The target was the Ubiquitin 3 binding protein But2 C-terminal domain-containing protein from Hypocreales.

Target sequence: MPQVQAPFVTRQELQEKTANTLAIPNPEPSSATQSRPRWIQGIVKNLTQFNLQVRPPAYFYSGRYETWPTEVGAWSVGQFTCVQSENSASGVTGGNAWNLYIEPGIEVNLAFGFTCPIIGSYKSGVVESATAQDGYNMASAEGNSIVSRDQFSGVDMYGNGMTIMFEVQCSGGQRPVYTIHQVVC

Starting minibinder: SAEAMLQSWKKAMVEILKEERAKAPKSLPELSEIYKFYIKKLKKAKDMEELQKILEDFRDERDEYLANQ

Predicted complex (target, then binder):
């Protein structure tokens, strides 16, 4: 169980920040994205005190980015959009990778999967992996949920002992919401 | 920065294609040549649009080749 040096937010602050972040309106996909025959928008909600960094590269079986993913700071909302490639008979299928940075030597690697097929359902998925393709392998119409493999020990700002973990989930549909929750054990 | 992101993606994709090329079956020698061609193009990509176009073209050529085997 990794030991974290920087203090965790208190339970009260965690509840308040989580509620405030969930109240942030979802970004709208750009007109460039929406004009394409096949598109998907990933909405990324970082409900943690830690920075969510993009881990290149993404992997596309088909499609491409229109709106590129960027770092999603603590208690923040970000996005990316993917569109069908020009002159392609295929829709959008791929995955991307992220790094939840806790402190040097302590991180959680996440992969998100997404599909906007020509035929069939939109799919989304999440998995703990440094490999973008693994996110696609987990994709389903309903999405899924995981918990981090590790729990993280530390203290809050008052010196009280605290152990946290992360619950990561995604929703289905054309605008899947990928959410990273910081959870007190 | 956009330039830093481009270089990071180029480097990562070149290394992935090199690794995949090393695993290509010897029974499919043209597949190794497809990889070689697109690795060279990736190294020359000047922006994110070109990078994505190169990767799209690679997928199309690889998939067409494999479908005819």
């Amino acid at each position: 169980m990794p030991q974290v040096q920087a203090p965790f937010v208190t339970r009260q602050e965690l509840q308040e920040k989580t509620a405030n972040t969930l109240a942030i309106p979802n970004p709208e996909p750009s007109s460039a994205t929406q004009s394409r025959p096949r598109w998907i928008q990933g909405i990324v909600k970082n409900l943690t005190q830690f920075n969510l960094q993009v881990r290149p590269p993404a992997y596309f079986y088909s499609g491409r980015y229109e709106t590129w993913p960027t770092e999603v700071g603590a208690w923040s909302v970000g996005q990316f959009t993917c569109v069908q490639s020009e002159n392609s008979a295929s829709g959008v299928t791929g995955g991307n990778a992220w790094n939840l940075y806790i402190e040097p030597g302590i991180e959680v690697n996440l992969a998100f999967g997404f599909t906007c097929p020509i035929i069939g359902s939109y799919k989304s998925g999440v998995v703990e992996s440094a490999t973008a393709q693994d996110g696609y392998n987990m994709a389903s119409a309903e999405g899924n949920s995981i918990v981090s493999r590790d729990q993280f020990s530390g203290v809050d700002m008052y010196g009280n002992g605290m152990t946290i973990m992360f619950e990561v989930q995604c929703s289905g549909g054309q605008r899947p919401v990928y959410t990273i929750h910081q959870v007190v054990c | 920065s956009a330039e830093a992101m481009l270089q990071s993606w180029k480097k990562a994709m070149v290394e992935i294609l090199k690794e995949e090329r090393a695993k290509a079956p010897k029974s499919l020698p043209e597949l190794s040549e497809i990889y070689k061609f697109y690795i060279k193009k990736l190294k020359k990509a000047k922006d994110m649009e070109e990078l994505q176009k190169i990767l799209e073209d690679f997928r199309d050529e690889r998939d067409e080749y494999l479908a005819n085997q």

All structures and binding changes here were computed by a model, not measured.

Round 1 tried W9L in helix 1 of the binder, where the tryptophan lay against the target's P56, P57, A58, Y65 and W68. Predicted engagement of the target waned. The variant could not be placed reliably, but leucine is probably too small to cover the prolines and aromatic rings that an indole spans.

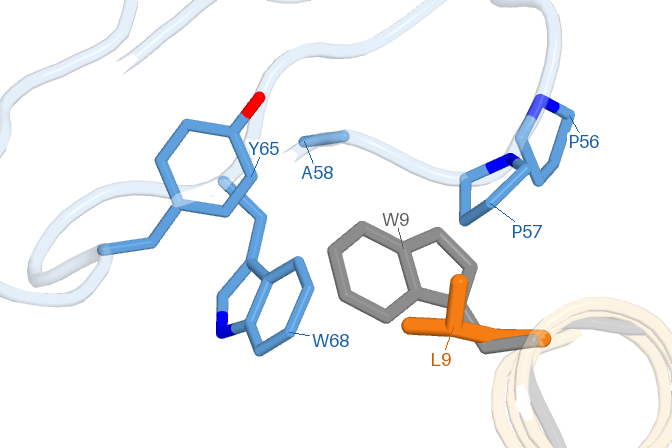
W9L laid onto the earlier pose, with the old side chain gray, the new one orange and target residues P56, P57, A58, Y65 and W68 blue. Only one of the repeated predictions is pictured each time, with dashes for its possible hydrogen bonds; the text follows the consensus of the predictions, so the two can differ.

Round 2 made R59L in helix 3, replacing an arginine that hydrogen-bonded to the target backbone at F60 and G63. The model indicated that binding would probably be compromised. No dependable pose emerged, though leucine's inability to donate side-chain hydrogen bonds is a likely cause.

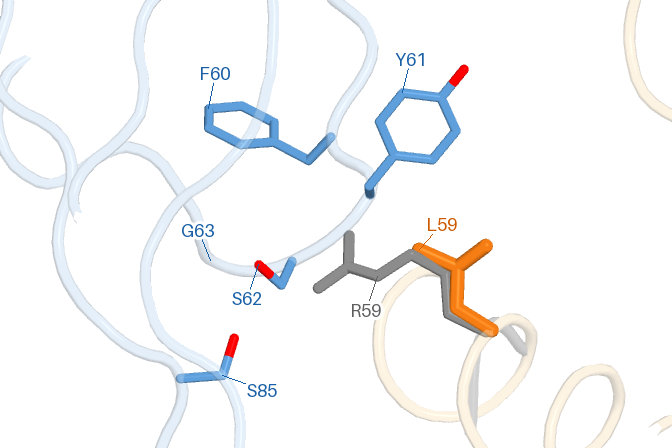
R59L laid onto the earlier pose, beside target residues F60, S62 and G63.

Round 3 combined E49D/R59S, changing that same arginine and a glutamate that formed a salt bridge with the target's R64. With both in place, the binder was predicted to underperform the starting design, which remained the best design so far. Its placement was uncertain. Serine is probably too short to reach the target backbone, although this round did not separate the two substitutions.

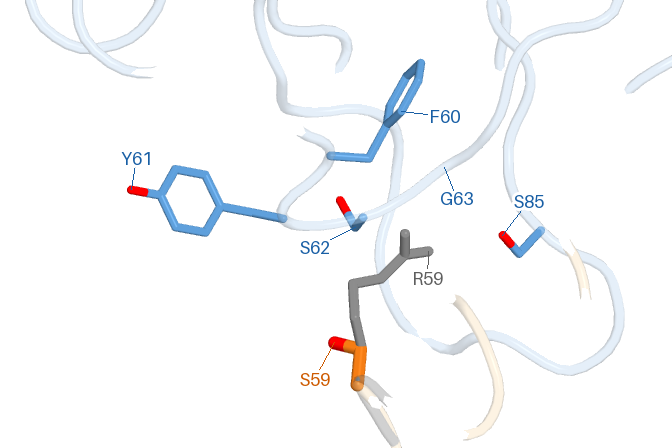
R59S laid onto the earlier pose, beside target residues F60, S62 and G63.

Round 4 tested I16Q, at a helix 1 position that rested on the target's P57. Introducing it greatly increased predicted affinity, and the variant became the best design so far. Glutamine still touched P57, while the binder's W9 gained the target's V54 and P69, and the binder's M13 moved from P57 to the target's W68. A flexible side chain in place of a β-branched one may have let helix 1 settle more closely.

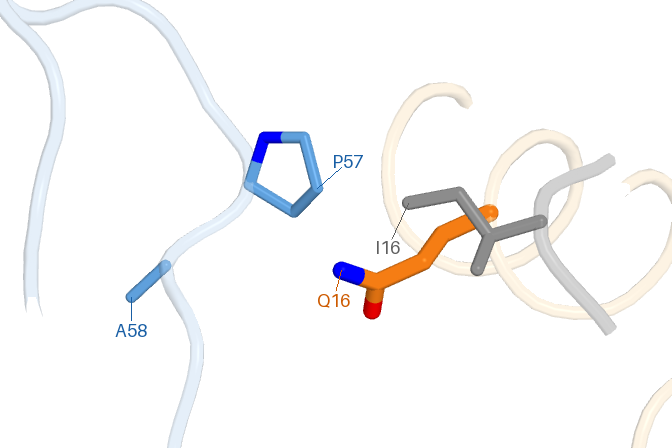
I16Q beside target residues P57 and A58.

Round 5 added M5Q/E49R to the Q16 design. The binder's M5 leaned on the target's W68, and its E49 paired with the target's R64. Given these substitutions, the binder was expected to bind much worse. Q5 only grazed the target's W68, P69 and T70, and R49 found no stable partner. Lost methionine packing and a positive charge facing R64 could each have contributed.

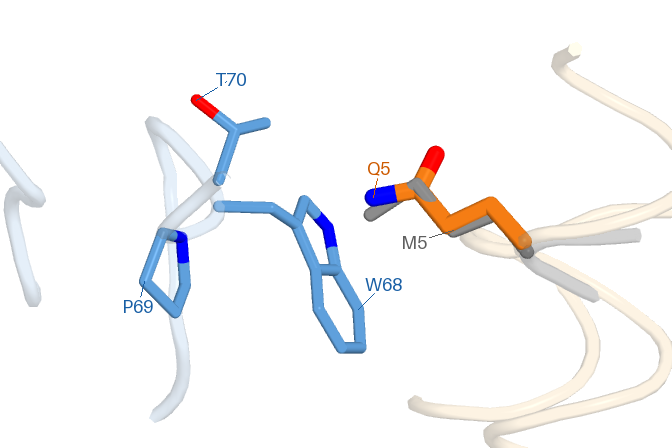
M5Q beside target residues W68, P69 and T70.

Round 6 tried S8G/E56W. The binder's S8 just brushed the target's P56, whereas its E56 lay along the target's R64, formed a salt bridge with it and hydrogen-bonded to the target's S85. Modelled engagement fell sharply, and no trustworthy pose was found. Tryptophan cannot replace the carboxylate, and glycine tends to destabilize helices, so either could have been responsible.

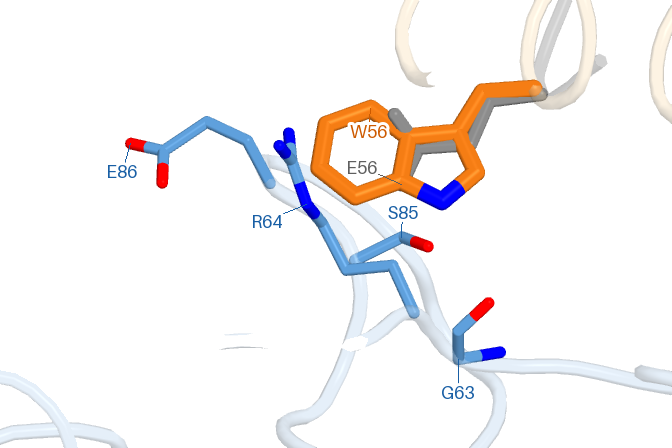
E56W laid onto the earlier pose, beside target residues R64, S85 and E86.

Round 7 made E49Y alone, again replacing a salt-bridge partner of the target's R64. The prediction was that binding would suffer. Tyrosine made no lasting contact with the target, which suggests that the negative charge was what made this position useful.

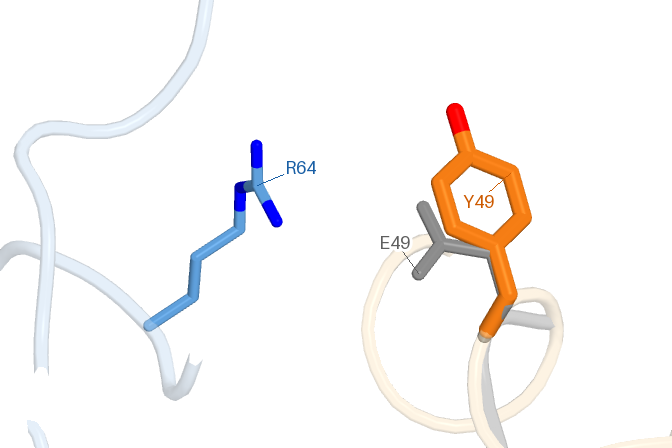
E49Y beside target residue R64.

Round 8 combined M13R/Q52S. The methionine touched the target's W68, while the glutamine fitted against the target's R64, Y65 and W68 and hydrogen-bonded to the Y65 backbone. With this pair in place, the binder was predicted to fall far short of the best design so far. It could not be positioned with confidence. Serine probably lacked glutamine's reach, though the new arginine may also have interfered.

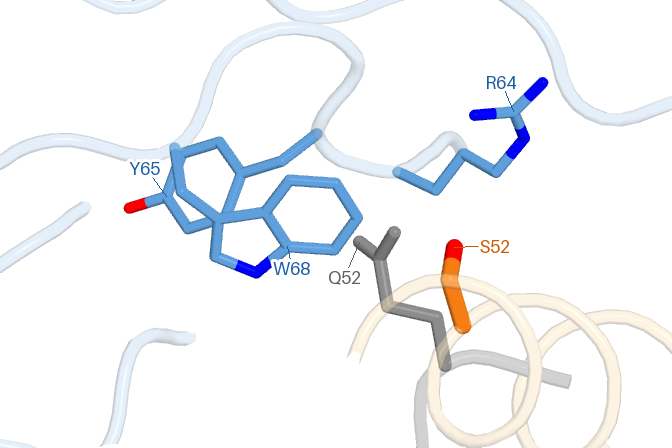
Q52S beside target residues R64, Y65 and W68.

Round 9 tested E49D/K53N in helix 3. The glutamate held its salt bridge to the target's R64, and the lysine had no consistent target contact. Introducing the pair increased computed affinity, and both substitutions were carried forward. D49 kept the salt bridge and added a backbone hydrogen bond with R64, and N53 hydrogen-bonded to R64 too. Removing a positive charge near that arginine may also have helped, but neither substitution can take the credit alone.

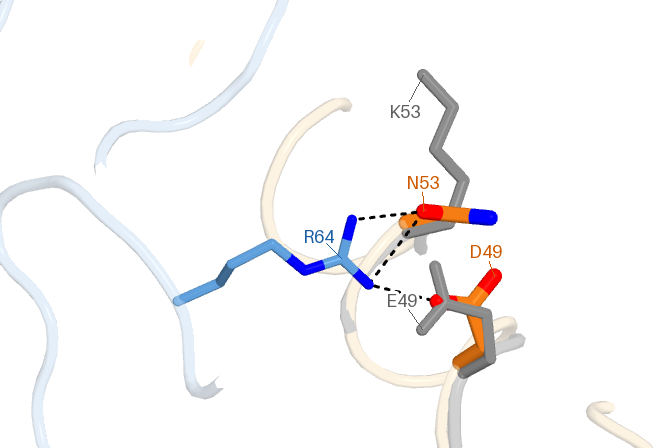
E49D/K53N beside target residue R64.

Round 10 made Q16I, returning isoleucine to the spot where glutamine met the target's P57. With this reversal, the binder was expected to bind far worse. I16 scarcely reached P57, and the binder's M13 regained contact with that proline. The binder's M5 lost the target's W68, and its W9 lost the target's V54 and P69. This largely mirrored round 4, supporting the idea that position 16 influences how the rest of helix 1 sits.

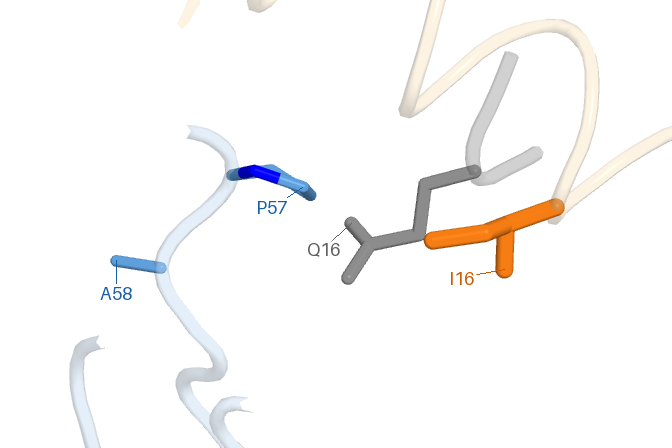
Q16I beside target residues P57 and A58.

Round 11 tried E56D/R59L. The glutamate engaged the target's R64 and S85, while the arginine lay against the target's F60 and S62 and hydrogen-bonded to its G63 backbone. Predicted engagement dropped steeply. D56 kept the salt bridge and the S85 hydrogen bond, but L59 only skimmed the target's F60, Y61 and G63, and the binder's D49 lost its bonds to R64. Leucine had already been unfavorable by itself in round 2, and the shorter acid may have added to the cost by disturbing the arrangement around R64.

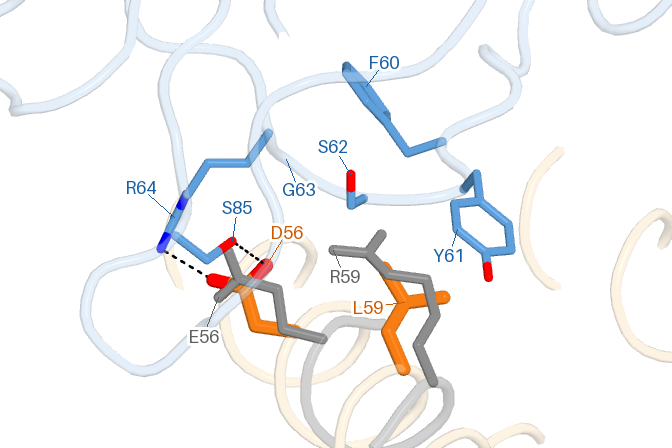
E56D/R59L beside target residues F60, S62, G63, R64 and S85.

Round 12 made E56R alone, reversing the charge of the binder residue that linked the target's R64 and S85. The model indicated that binding would be severely compromised. R56 made only glancing contact with the target's S85 and E86. The binder's D49 also lost its backbone hydrogen bond with R64, and its R59 lost the bond to the target's G63. Repulsion from R64 plausibly unsettled this face of helix 3.

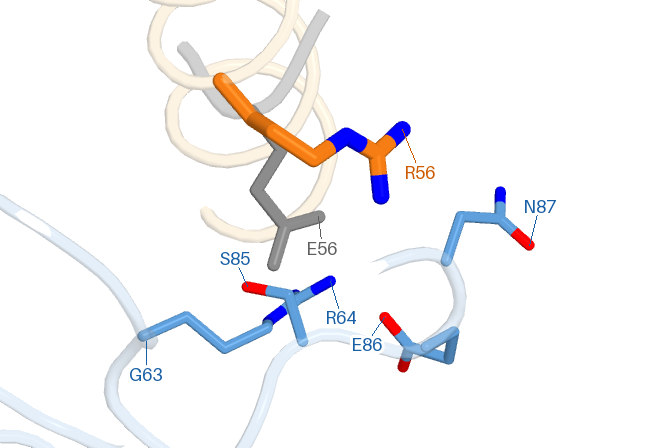
E56R beside target residues G63, R64, S85 and E86.

Round 13 combined M48Q/E56H, replacing a methionine that rested on the target's W68 and the glutamate that held its R64 and S85. With these in place, the binder was predicted to trail the best design so far by a wide margin. The pose shifted, with Q48 against the target's R64, Y65 and W68 and hydrogen-bonded to the Y65 backbone, and H56 against the target's Y61. The binder's A2 and L6 reached W68, and its W9 traded the target's V54, P56 and P69 for F60. The new contacts apparently did not repay the lost salt bridge and the displaced tryptophan.

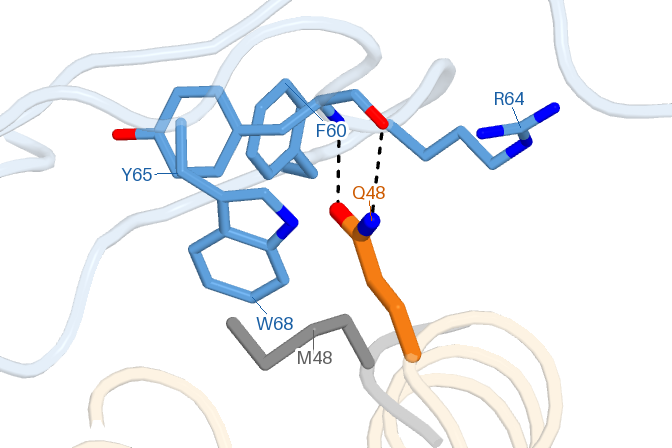
M48Q with the old binder laid onto the new pose, beside target residues F60, R64, Y65 and W68.

Round 14 tested M13N in helix 1, where the methionine touched the target's W68. Introducing it raised predicted affinity, and this became the best design so far. N13 hardly touched the target, just brushing P57, and the binder's D49 lost its backbone hydrogen bond with the target's R64. The contacts do not explain the gain.

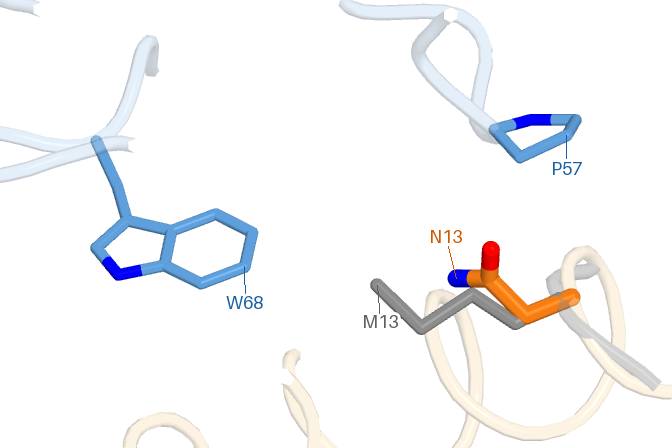
M13N beside target residues P57 and W68.

Round 15 added A12Y/N53W to the N13 design. The alanine sat against the target's P56 and P57, and the asparagine hydrogen-bonded to its R64. Given both aromatics, the binder was expected to bind much worse, and the model settled on no reliable pose. Tyrosine may have crowded the prolines, or tryptophan may have disrupted the polar group of residues around R64, or both.

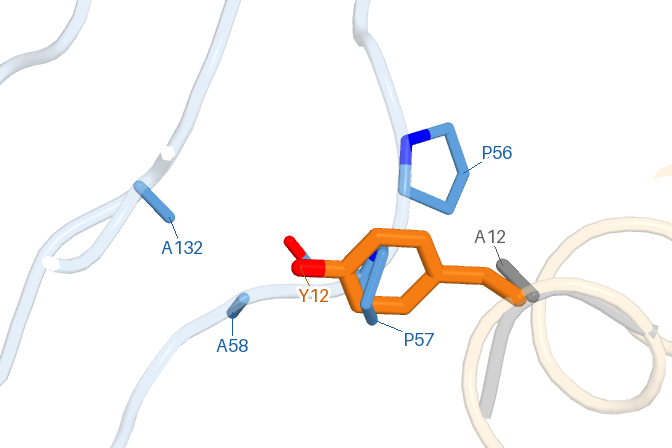
A12Y laid onto the earlier pose, beside target residues P56, P57 and A58.

Round 16 made Q52L, replacing the glutamine that nestled against the target's R64, Y65 and W68 and hydrogen-bonded to the Y65 backbone. Computed engagement waned greatly. Leucine still touched Y65 and W68, but lost R64 and the hydrogen bond. The binder's D49 picked up W68, while its W9 lost the target's P57 and A58, and its A12 lost P57. Since leucine is similar in size, the amide probably mattered, helping to hold both helices in register.

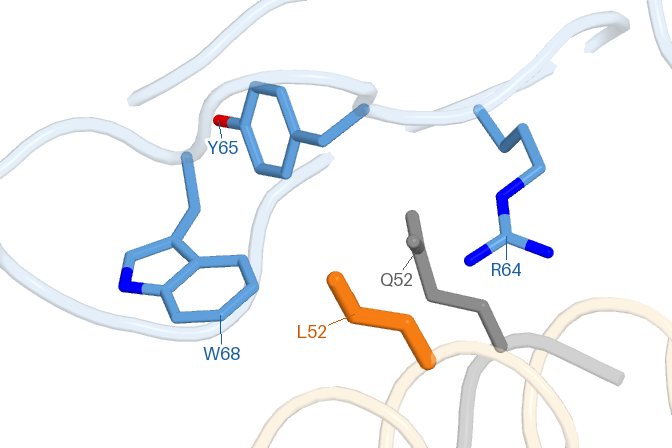
Q52L beside target residues R64, Y65 and W68.

The best design overall came from round 14 and carried M13N/I16Q/E49D/K53N. It was predicted to bind far better than the start, with a confidently modelled interface.

Final sequence: SAEAMLQSWKKANVEQLKEERAKAPKSLPELSEIYKFYIKKLKKAKDMDELQNILEDFRDERDEYLANQ

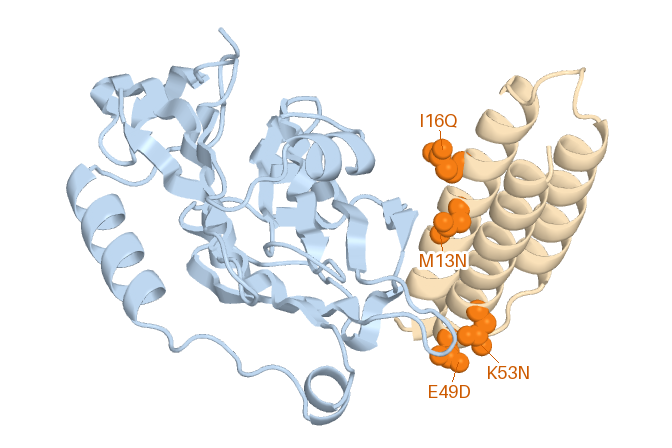
The whole final complex, with the target pale blue, the binder pale orange and the side chains that differ from the start as orange spheres.

On binder helix 1, the predictions favor a tryptophan at position 9, spread across the target's V54, P56, P57, A58, Y65, W68 and P69. They strongly prefer glutamine to isoleucine at 16 and, for unclear reasons, prefer asparagine to methionine at 13. The best design also kept a small alanine at 12 against the target's prolines, and methionines at 5 and 48 against its W68, although none of these was varied alone.

On helix 3, they favor polar side chains matched to the target's R64 and nearby backbone. That means acids at 49 and 56 and an asparagine at 53 around R64, a glutamine at 52 bonded to the Y65 backbone, and an arginine at 59 reaching the G63 backbone. They argue against shrinking the binder's W9, placing positive charge opposite the target's R64, or exchanging the polar anchors of helix 3 for hydrophobic or bulky aromatic side chains.